Designing an antibody Fv against Csx16

The site on Csx16, a CRISPR-associated protein from Piscirickettsiaceae, posed a mixed chemical problem. Acidic and basic side chains lay among hydrophobic ones across helices, strands and loops, so a binder had to cover nonpolar surface while compensating any polar groups it took out of water.

Target sequence: MSTLLVTRHVGTIDWLERQGFRVEKVLQHLDIDSVLTGDKVVGNLPIQLAAEVCEKGGRYFHLEVAVPFEYRGKELSAELLDEFNAQISEFKITRVVDGA

Starting Fv: VH: EVQLQESGPGLAKPSQTLSLTCSVTGSLTTSSILNWIRKFPGNKLEYMGYINYYEFTFYNPSLKSQISITRDTSKNHYYLQLNSVTTEDTATYYCARSVTKTGVFDVWGTGTTVTVSS VL: DIVLTQSPASLPVSLGQRATISCRASKSLLLSSKNYLHWYQQKPGQPPKPLIYLASNLESGVPARFSGSGSGTDFTLNIHPVEEEDAATYYCQHAYSYPYTFGGGTKLEIK

A model of the two together, with the target as the first chain:
């Protein structure tokens, strides 16, 4: 069981550790085939990928942050994440399967 | 208002497992971090570790694999287990909430004293 | 681990005088323009009480006679004027990274 952070923002590690989320691996992209039951995945995944994490018995933690327009595309430090009121929430995401 | 209260056995013998409980009154937020700190005879403080709302943990490497921190969400209780204690584990044990942005311990329990002796 | 060295270990002071307590860190505690150093007061039979966070910010309800200063590796807690209820042990604590550590304490005694 591993804690995986999926981010393109290298400063997120420091912020997460201050929130009490110990991170074991940092990835820019999640390889869904490598996710094991009991893995903890933190990031801003597309909702279908987050649902696949949950389907595999993983736990998904979503980083919620409203990035102001003037900071789009810029590297976010731990201090900026605090300033922007970043939050972490656990989600259980289930795809509704159409019987079609 | 958040209040914390530790409880424990008071006495333990060397080689035993020490089990302590932190009872929480009030609501901790999902970003709350619950920490264990102990104070030795001679007034030295040692940070032991934390558990967050989602049960992520950190343990001070100085305690190696002796320590375990868990929680029971239904009871709003937090637990410290310390294996294979020695007389050097004699201390007053505190649970404390830390403020995540700063790491300051803003709420402390009253402490519970454990004496480890033959 | 970051080592915090407090001095003096024991500080006798007369009522009304200034008490000055030093905390020195083995590594800079400055991160993104904030100093992750906190001060606590502990009286016998009580848990520690936060006084100052991030080097210089007073906690709510703490009298203005307490002040903190310093940056990087050198930090100071000042109490002026010292009052009878200030007899206690004072600790610094860093929150730069885990594990957090504490200074060895300074026992303030009223002469």
């Amino acid at each position: 069981m591993s804690t995986l952070l999926v981010t393109r923002h290298v400063g997120t590690i420091d912020w997460l550790e201050r929130q009490g989320f110990r991170v074991e691996k940092v990835l820019q992209h999640l390889d869904i085939d490598s996710v094991l039951t009991g893995d903890k995945v933190v990031g801003n995944l597309p909702i279908q990928l987050a649902a696949e994490v949950c389907e595999k018995g993983g736990r998904y933690f979503h980083l919620e942050v409203a990035v102001p327009f003037e900071y789009r595309g810029k590297e976010l430090s731990a201090e900026l994440l605090d300033e922007f009121n970043a939050q972490i929430s656990e989600f259980k995401i289930t795809r509704v399967v159409d019987g079609a | 208002e958040v209040q914390l209260q530790e409880s424990g056995p008071g006495l333990a013998k060397p080689s035993q497992t020490l089990s302590l409980t932190c009872s929480v009154t009030g609501s901790l937020t999902t970003s709350s971090i619950l920490n264990w700190i102990r104070k030795f005879p001679g007034n030295k403080l040692e940070y032991m570790g934390y558990i967050n709302y989602y049960e992520f943990t950190f343990y001070n490497p100085s305690l190696k694999s002796q320590i375990s921190i868990t929680r029971d969400t239904s009871k709003n209780h937090y637990y410290l287990q310390l294996n294979s204690v020695t007389t050097e584990d004699t201390a007053t044990y505190y649970c404390a909430r830390s403020v995540t942005k700063t790491g300051v311990f803003d709420v402390w329990g009253t402490g519970t004293t454990v004496t480890v002796s033959s | 681990d970051i080592v915090l060295t407090q001095s003096p270990a024991s500080l006798p002071v007369s009522l009304g005088q200034r008490a000055t307590i030093s905390c020195r860190a083995s590594k800079s505690l400055l991160l993104s323009s904030k100093n992750y150093l906190h001060w606590y007061q502990q009286k016998p039979g009580q848990p520690p009480k936060p006084l100052i966070y991030l080097a210089s910010n007073l906690e709510s309800g703490v009298p203005a006679r307490f002040s903190g200063s310093g940056s990087g590796t050198d930090f100071t807690l000042n109490i002026h004027p010292v009052e009878e209820e200030d007899a206690a042990t004072y600790y610094c604590q860093h929150a730069y990274s885990y594990p957090y550590t504490f200074g060895g304490g300074t026992k303030l005694e009223i002469k």

All structures and binding effects described here were computed, and experiments would be needed to confirm them. Binder residues are marked heavy or light and numbered sequentially along each chain, not by an antibody scheme. Each design was made from the running best, initially the starting Fv.

1. Mutating heavy tyrosine 50 to threonine, in CDR-H2, was predicted to impair binding. The tyrosine had rested against target Gly20, whereas threonine, probably too short to reach, found no steady partner. Light Tyr98 gained a contact with target Glu17, but heavy Thr100 lost its hydrogen bond to target Gln19.

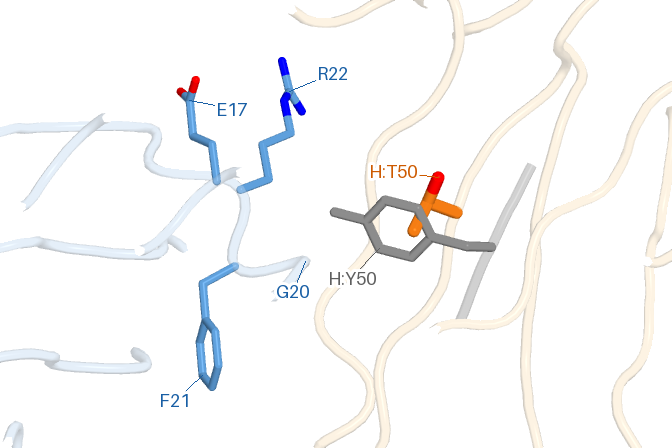
Heavy tyrosine 50 to threonine, with the old side chain in gray, the new one in orange, and target Glu17, Gly20, Phe21 and Arg22 in blue. The close-ups each come from a single predicted structure, whose polar contacts are dashed; the text goes by what most predictions agree on, which may be fewer bonds.

2. Changing heavy asparagine 52 to tyrosine, also in CDR-H2, left predicted affinity about the same. Asparagine had hydrogen-bonded to the backbone of target Gly20; the ring instead lay across target Gln19, Gly20 and Phe21. Broader packing may have offset the lost bond, although contacts elsewhere shifted too. The mutation was not kept.

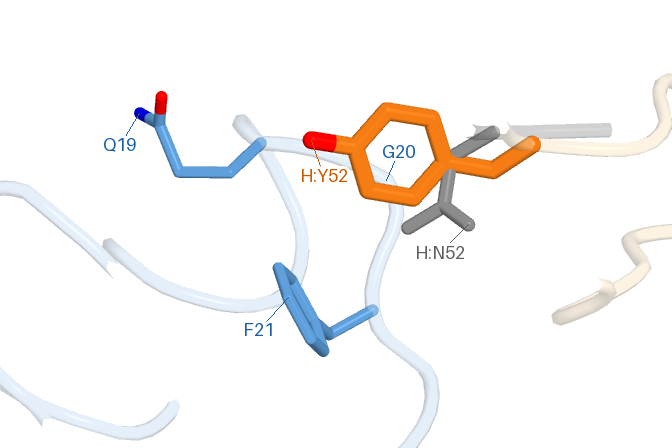
Heavy asparagine 52 to tyrosine, beside target Gln19, Gly20 and Phe21.

3. With heavy phenylalanine 58 mutated to isoleucine, predicted affinity was far lower. This CDR-H2 ring had lain against target Arg22, and the mutant could not be placed reliably on the target. A flat aromatic face may suit arginine better than a branched side chain does, but there were no new contacts to examine.

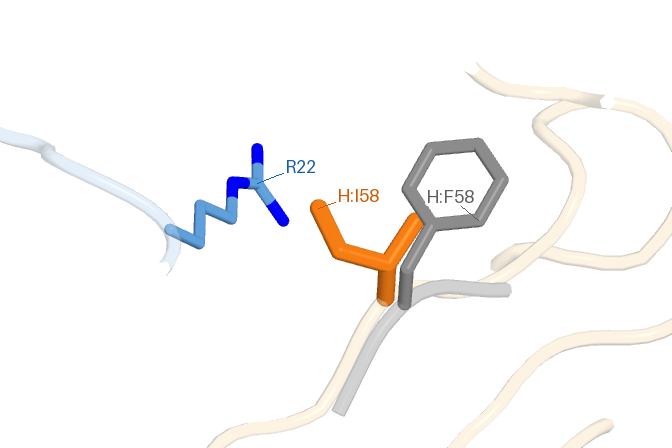
Heavy phenylalanine 58 to isoleucine, with target Arg22.

4. In CDR-H3, heavy lysine 101 to arginine was predicted to improve binding. Lysine had simply leaned on target Asp82, while arginine kept that contact and added a salt bridge and a hydrogen bond to its backbone. The broad guanidinium group probably reached acceptors that the lysine amine could not. Heavy Phe56 also picked up target Val42, and this design became the running best.

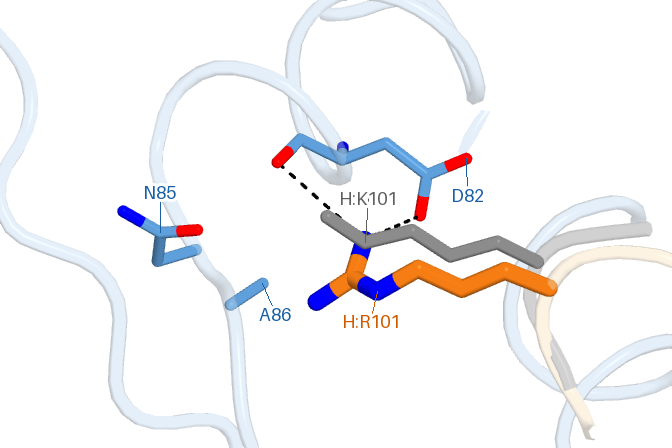
Heavy lysine 101 to arginine, near target Asp82, Asn85 and Ala86.

5. Predicted affinity was lower for heavy tyrosine 54 to phenylalanine, in CDR-H2. Tyrosine had packed against target Phe21, Phe61, Ser89 and Glu90 and hydrogen-bonded to the Glu90 backbone. Phenylalanine kept similar packing without that bond, and nearby heavy Phe56 lost touch with target Thr3 and Val42. The hydroxyl may have helped seat the whole loop.

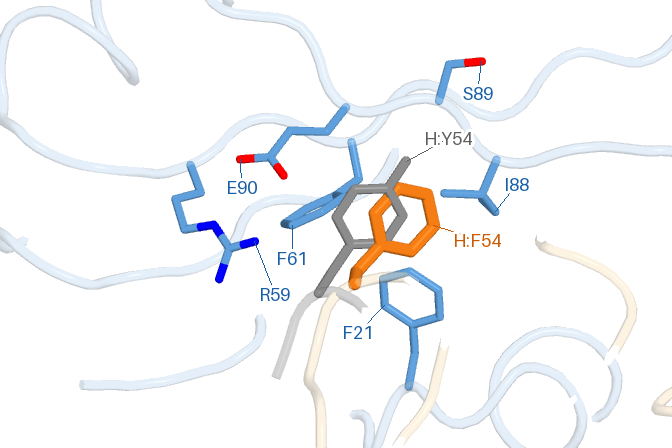
Heavy tyrosine 54 to phenylalanine, among target Phe21, Arg59, Phe61, Ile88, Ser89 and Glu90.

6. Heavy tyrosine 54 to aspartate was predicted to impair binding severely. Aspartate still touched target Phe21 and Phe61, but gave up the packing against target Ser89 and Glu90 and brought its negative charge close to that glutamate. Repulsion and the cost of burying a carboxylate beside aromatic rings were the likely causes.

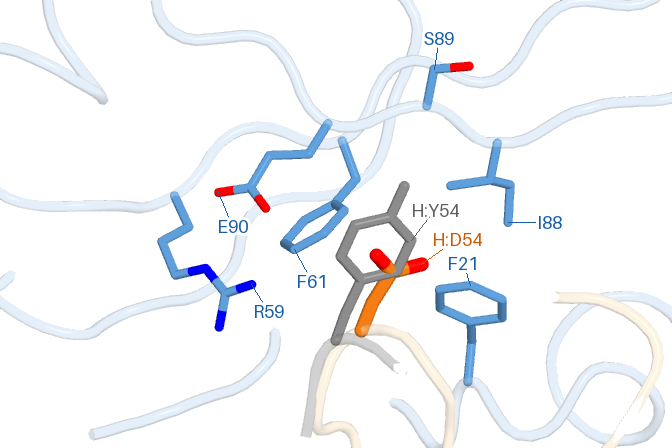
Heavy tyrosine 54 to aspartate, with target Phe21, Arg59, Phe61 and Glu90.

7. Shortening heavy glutamate 55 to aspartate, in CDR-H2, gave higher predicted affinity. Glutamate had only grazed target Lys40, whereas aspartate formed a salt bridge with target Arg59. Since the charge was unchanged, the benefit probably came from where the shorter side chain held it. Despite some lost contacts elsewhere, this design, which also carried heavy Arg101, became the running best.

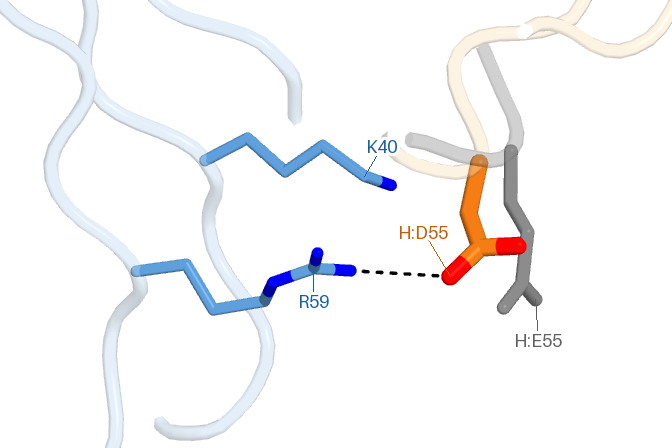
Heavy glutamate 55 to aspartate, with target Lys40 and Arg59.

8. In CDR-L1, light leucine 31 to asparagine lowered predicted affinity. Leucine had nestled against target Arg18 and Glu79, but asparagine made only glancing contact with target Asp14 and Arg18. The hydrocarbon stems of charged residues can favor a nonpolar neighbor, which may explain the result. The salt bridge from heavy Asp55 to target Arg59 also disappeared.

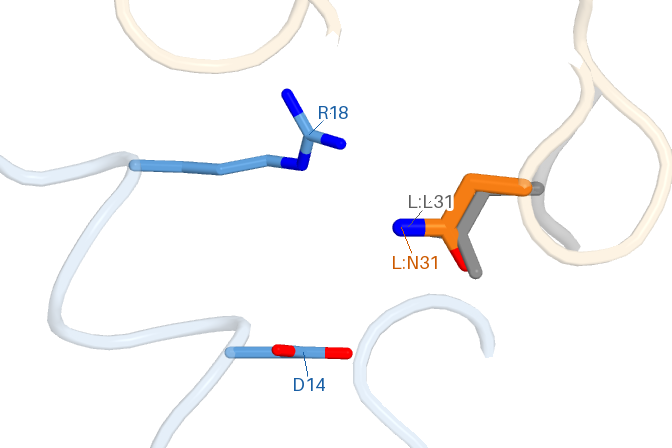
Light leucine 31 to asparagine, near target Asp14 and Arg18, with the old binder superimposed on the new pose.

9. Heavy tyrosine 54 to phenylalanine, now made beside heavy Asp55, was predicted to impair binding greatly. The ring kept its contacts with target Phe21, Phe61 and Glu90 and added Ile88, so local packing did not explain the drop. Nearby, however, heavy Asp55 lost its salt bridge, heavy Tyr50 its hydrogen bond to the target Arg22 backbone, and heavy Phe56 its contact with target Val42. This again suggested an effect on how the loop sat.

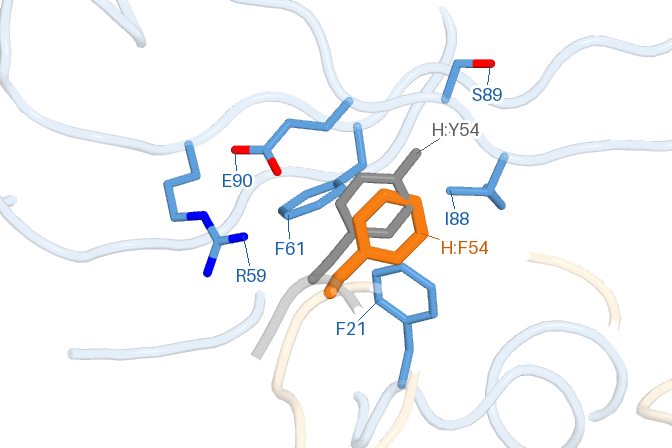
Heavy tyrosine 54 to phenylalanine in the heavy Asp55 background, with target Phe21, Arg59, Phe61, Ile88 and Glu90.

10. Mutating heavy tyrosine 50 to phenylalanine gave lower predicted affinity. In the running best, this tyrosine hydrogen-bonded to the backbone of target Gly20, Phe21 and Arg22. Phenylalanine preserved the packing against Gly20 but none of those bonds. With no other contacts changed, the missing hydroxyl was the most likely cause.

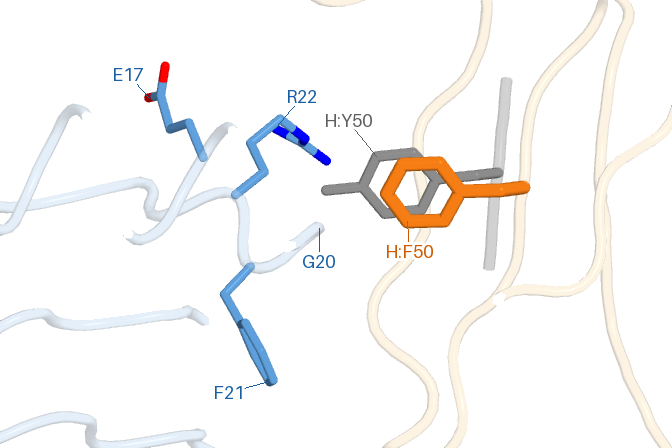
Heavy tyrosine 50 to phenylalanine, beside target Glu17, Gly20, Phe21 and Arg22.

11. Predicted affinity was essentially unchanged by heavy phenylalanine 58 to tyrosine. Either ring lay against target Arg22, and the added hydroxyl made no bond to the target. Taken with the isoleucine result, this suggested that the aromatic face was what mattered. The running best kept phenylalanine.

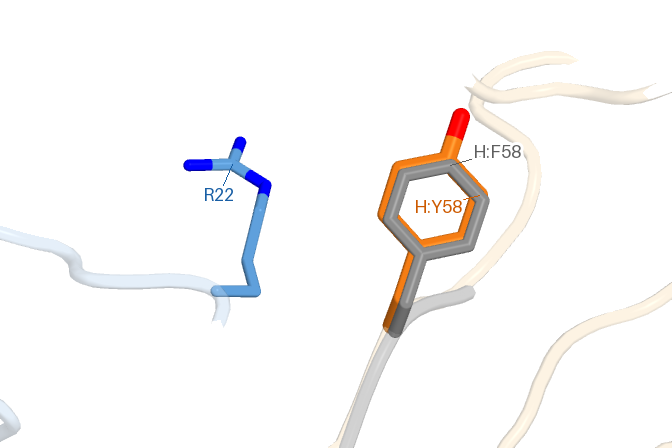
Heavy phenylalanine 58 to tyrosine, with target Arg22.

12. Heavy asparagine 52 to leucine was predicted to impair binding sharply. Asparagine had bonded to the target Gly20 backbone, and the mutant yielded no trustworthy model of the complex. Leucine is similar in size but has no side-chain donor, and perhaps could not compensate through packing as tyrosine had seemed to.

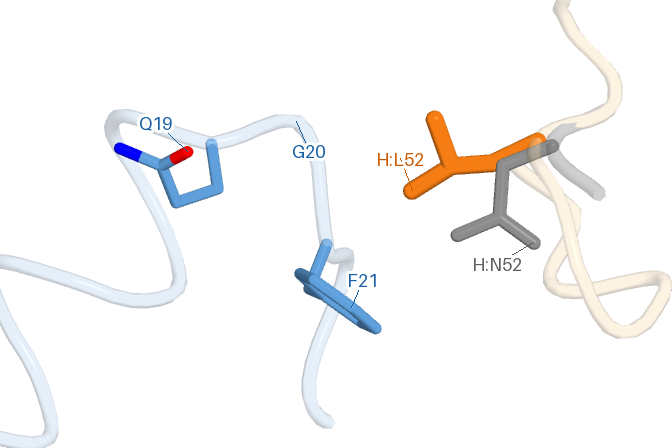
Heavy asparagine 52 to leucine, near target Gln19, Gly20 and Phe21.

13. Enlarging light leucine 31 to phenylalanine was predicted to improve binding. The ring retained the contacts with target Arg18 and Glu79 and extended to Ala78 and Asp82, plausibly covering more of this helical surface. Light Ser32 gained a hydrogen bond to target Asp82, and light Tyr96 replaced light Tyr36 in hydrogen-bonding to target Arg18. This design became the running best.

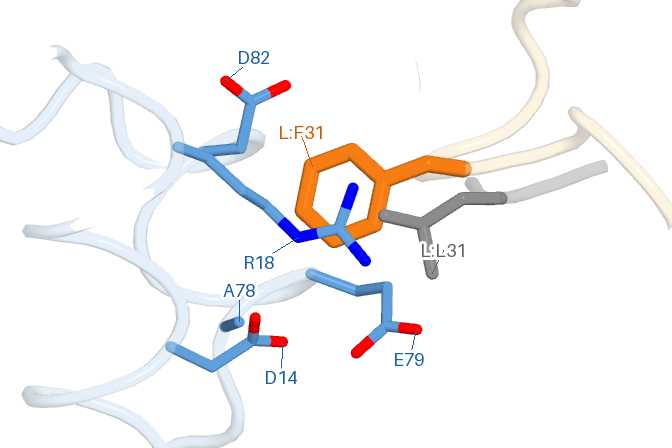
Light leucine 31 to phenylalanine, among target Asp14, Arg18, Ala78, Glu79 and Asp82.

14. At the next position, light serine 32 to tyrosine lowered predicted affinity. Serine had touched and hydrogen-bonded to target Asp82, while tyrosine lay against target Glu79 instead. Light Phe31 lost contact with both acids, suggesting that the adjacent rings competed for space. A new hydrogen bond from light Ser33 to target Glu79 apparently did not make up the difference.

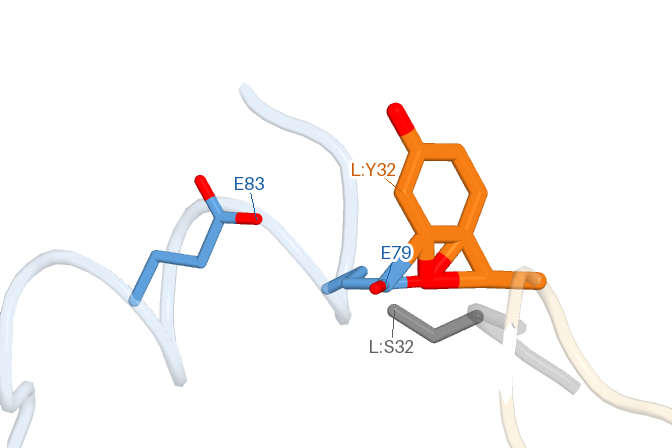
Light serine 32 to tyrosine, near target Glu79 and Glu83, with the old binder superimposed on the new pose.

15. Trimming heavy asparagine 52 to alanine gave much lower predicted affinity. Alanine merely brushed target Gly20, where asparagine had made its hydrogen bond, and heavy Tyr50 lost its bond to the target Phe21 backbone. A methyl group seemingly offered neither the amide's polar anchor nor a ring's broad contact.

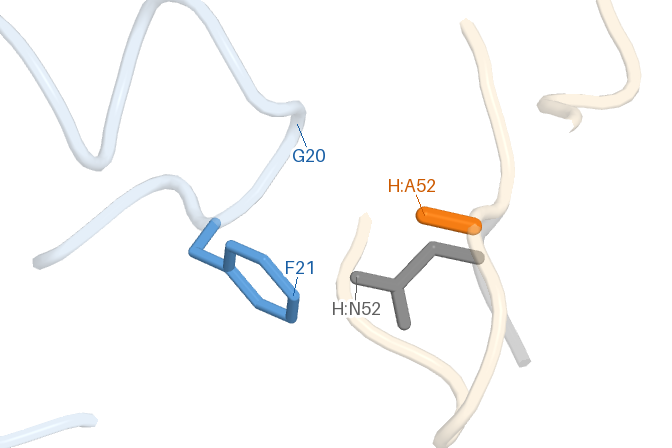
Heavy asparagine 52 to alanine, with target Gly20 and Phe21.

The best overall was design 13, which combined heavy lysine 101 to arginine, heavy glutamate 55 to aspartate and light leucine 31 to phenylalanine. Its predicted affinity was far higher than that of the starting Fv, and its interface was modelled with confidence.

Final Fv: VH: EVQLQESGPGLAKPSQTLSLTCSVTGSLTTSSILNWIRKFPGNKLEYMGYINYYDFTFYNPSLKSQISITRDTSKNHYYLQLNSVTTEDTATYYCARSVTRTGVFDVWGTGTTVTVSS VL: DIVLTQSPASLPVSLGQRATISCRASKSLLFSSKNYLHWYQQKPGQPPKPLIYLASNLESGVPARFSGSGSGTDFTLNIHPVEEEDAATYYCQHAYSYPYTFGGGTKLEIK

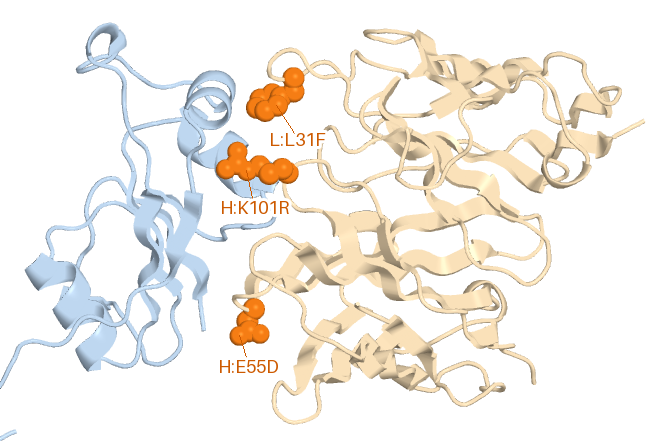
The whole final complex, with the target in pale blue, the binder in pale orange and the side chains that differ from the start as orange spheres.

On the target's loop and strands, the predictions favored an aromatic CDR-H2 with well-placed polar groups. Heavy Tyr50 and Asn52 hydrogen-bonded to the target backbone around Gly20, while heavy Tyr54 and Phe56 covered target Phe21 and Phe61, though Phe56 was never varied. Heavy position 55 did best with a short acid facing target Arg59, and heavy position 58 with phenylalanine or tyrosine against target Arg22. On the helical side, the predictions favored arginine at heavy 101 and a small hydrogen-bonding residue at light 32, both engaging target Asp82, with a large nonpolar ring at light 31.

They argued against removing the hydroxyl at heavy 50 or 54, placing an acid at heavy 54 near target Glu90, or losing the ring at heavy 58. Also disfavored were leucine or alanine at heavy 52, where tyrosine was tolerated, a small polar residue at light 31, and a bulky ring at light 32.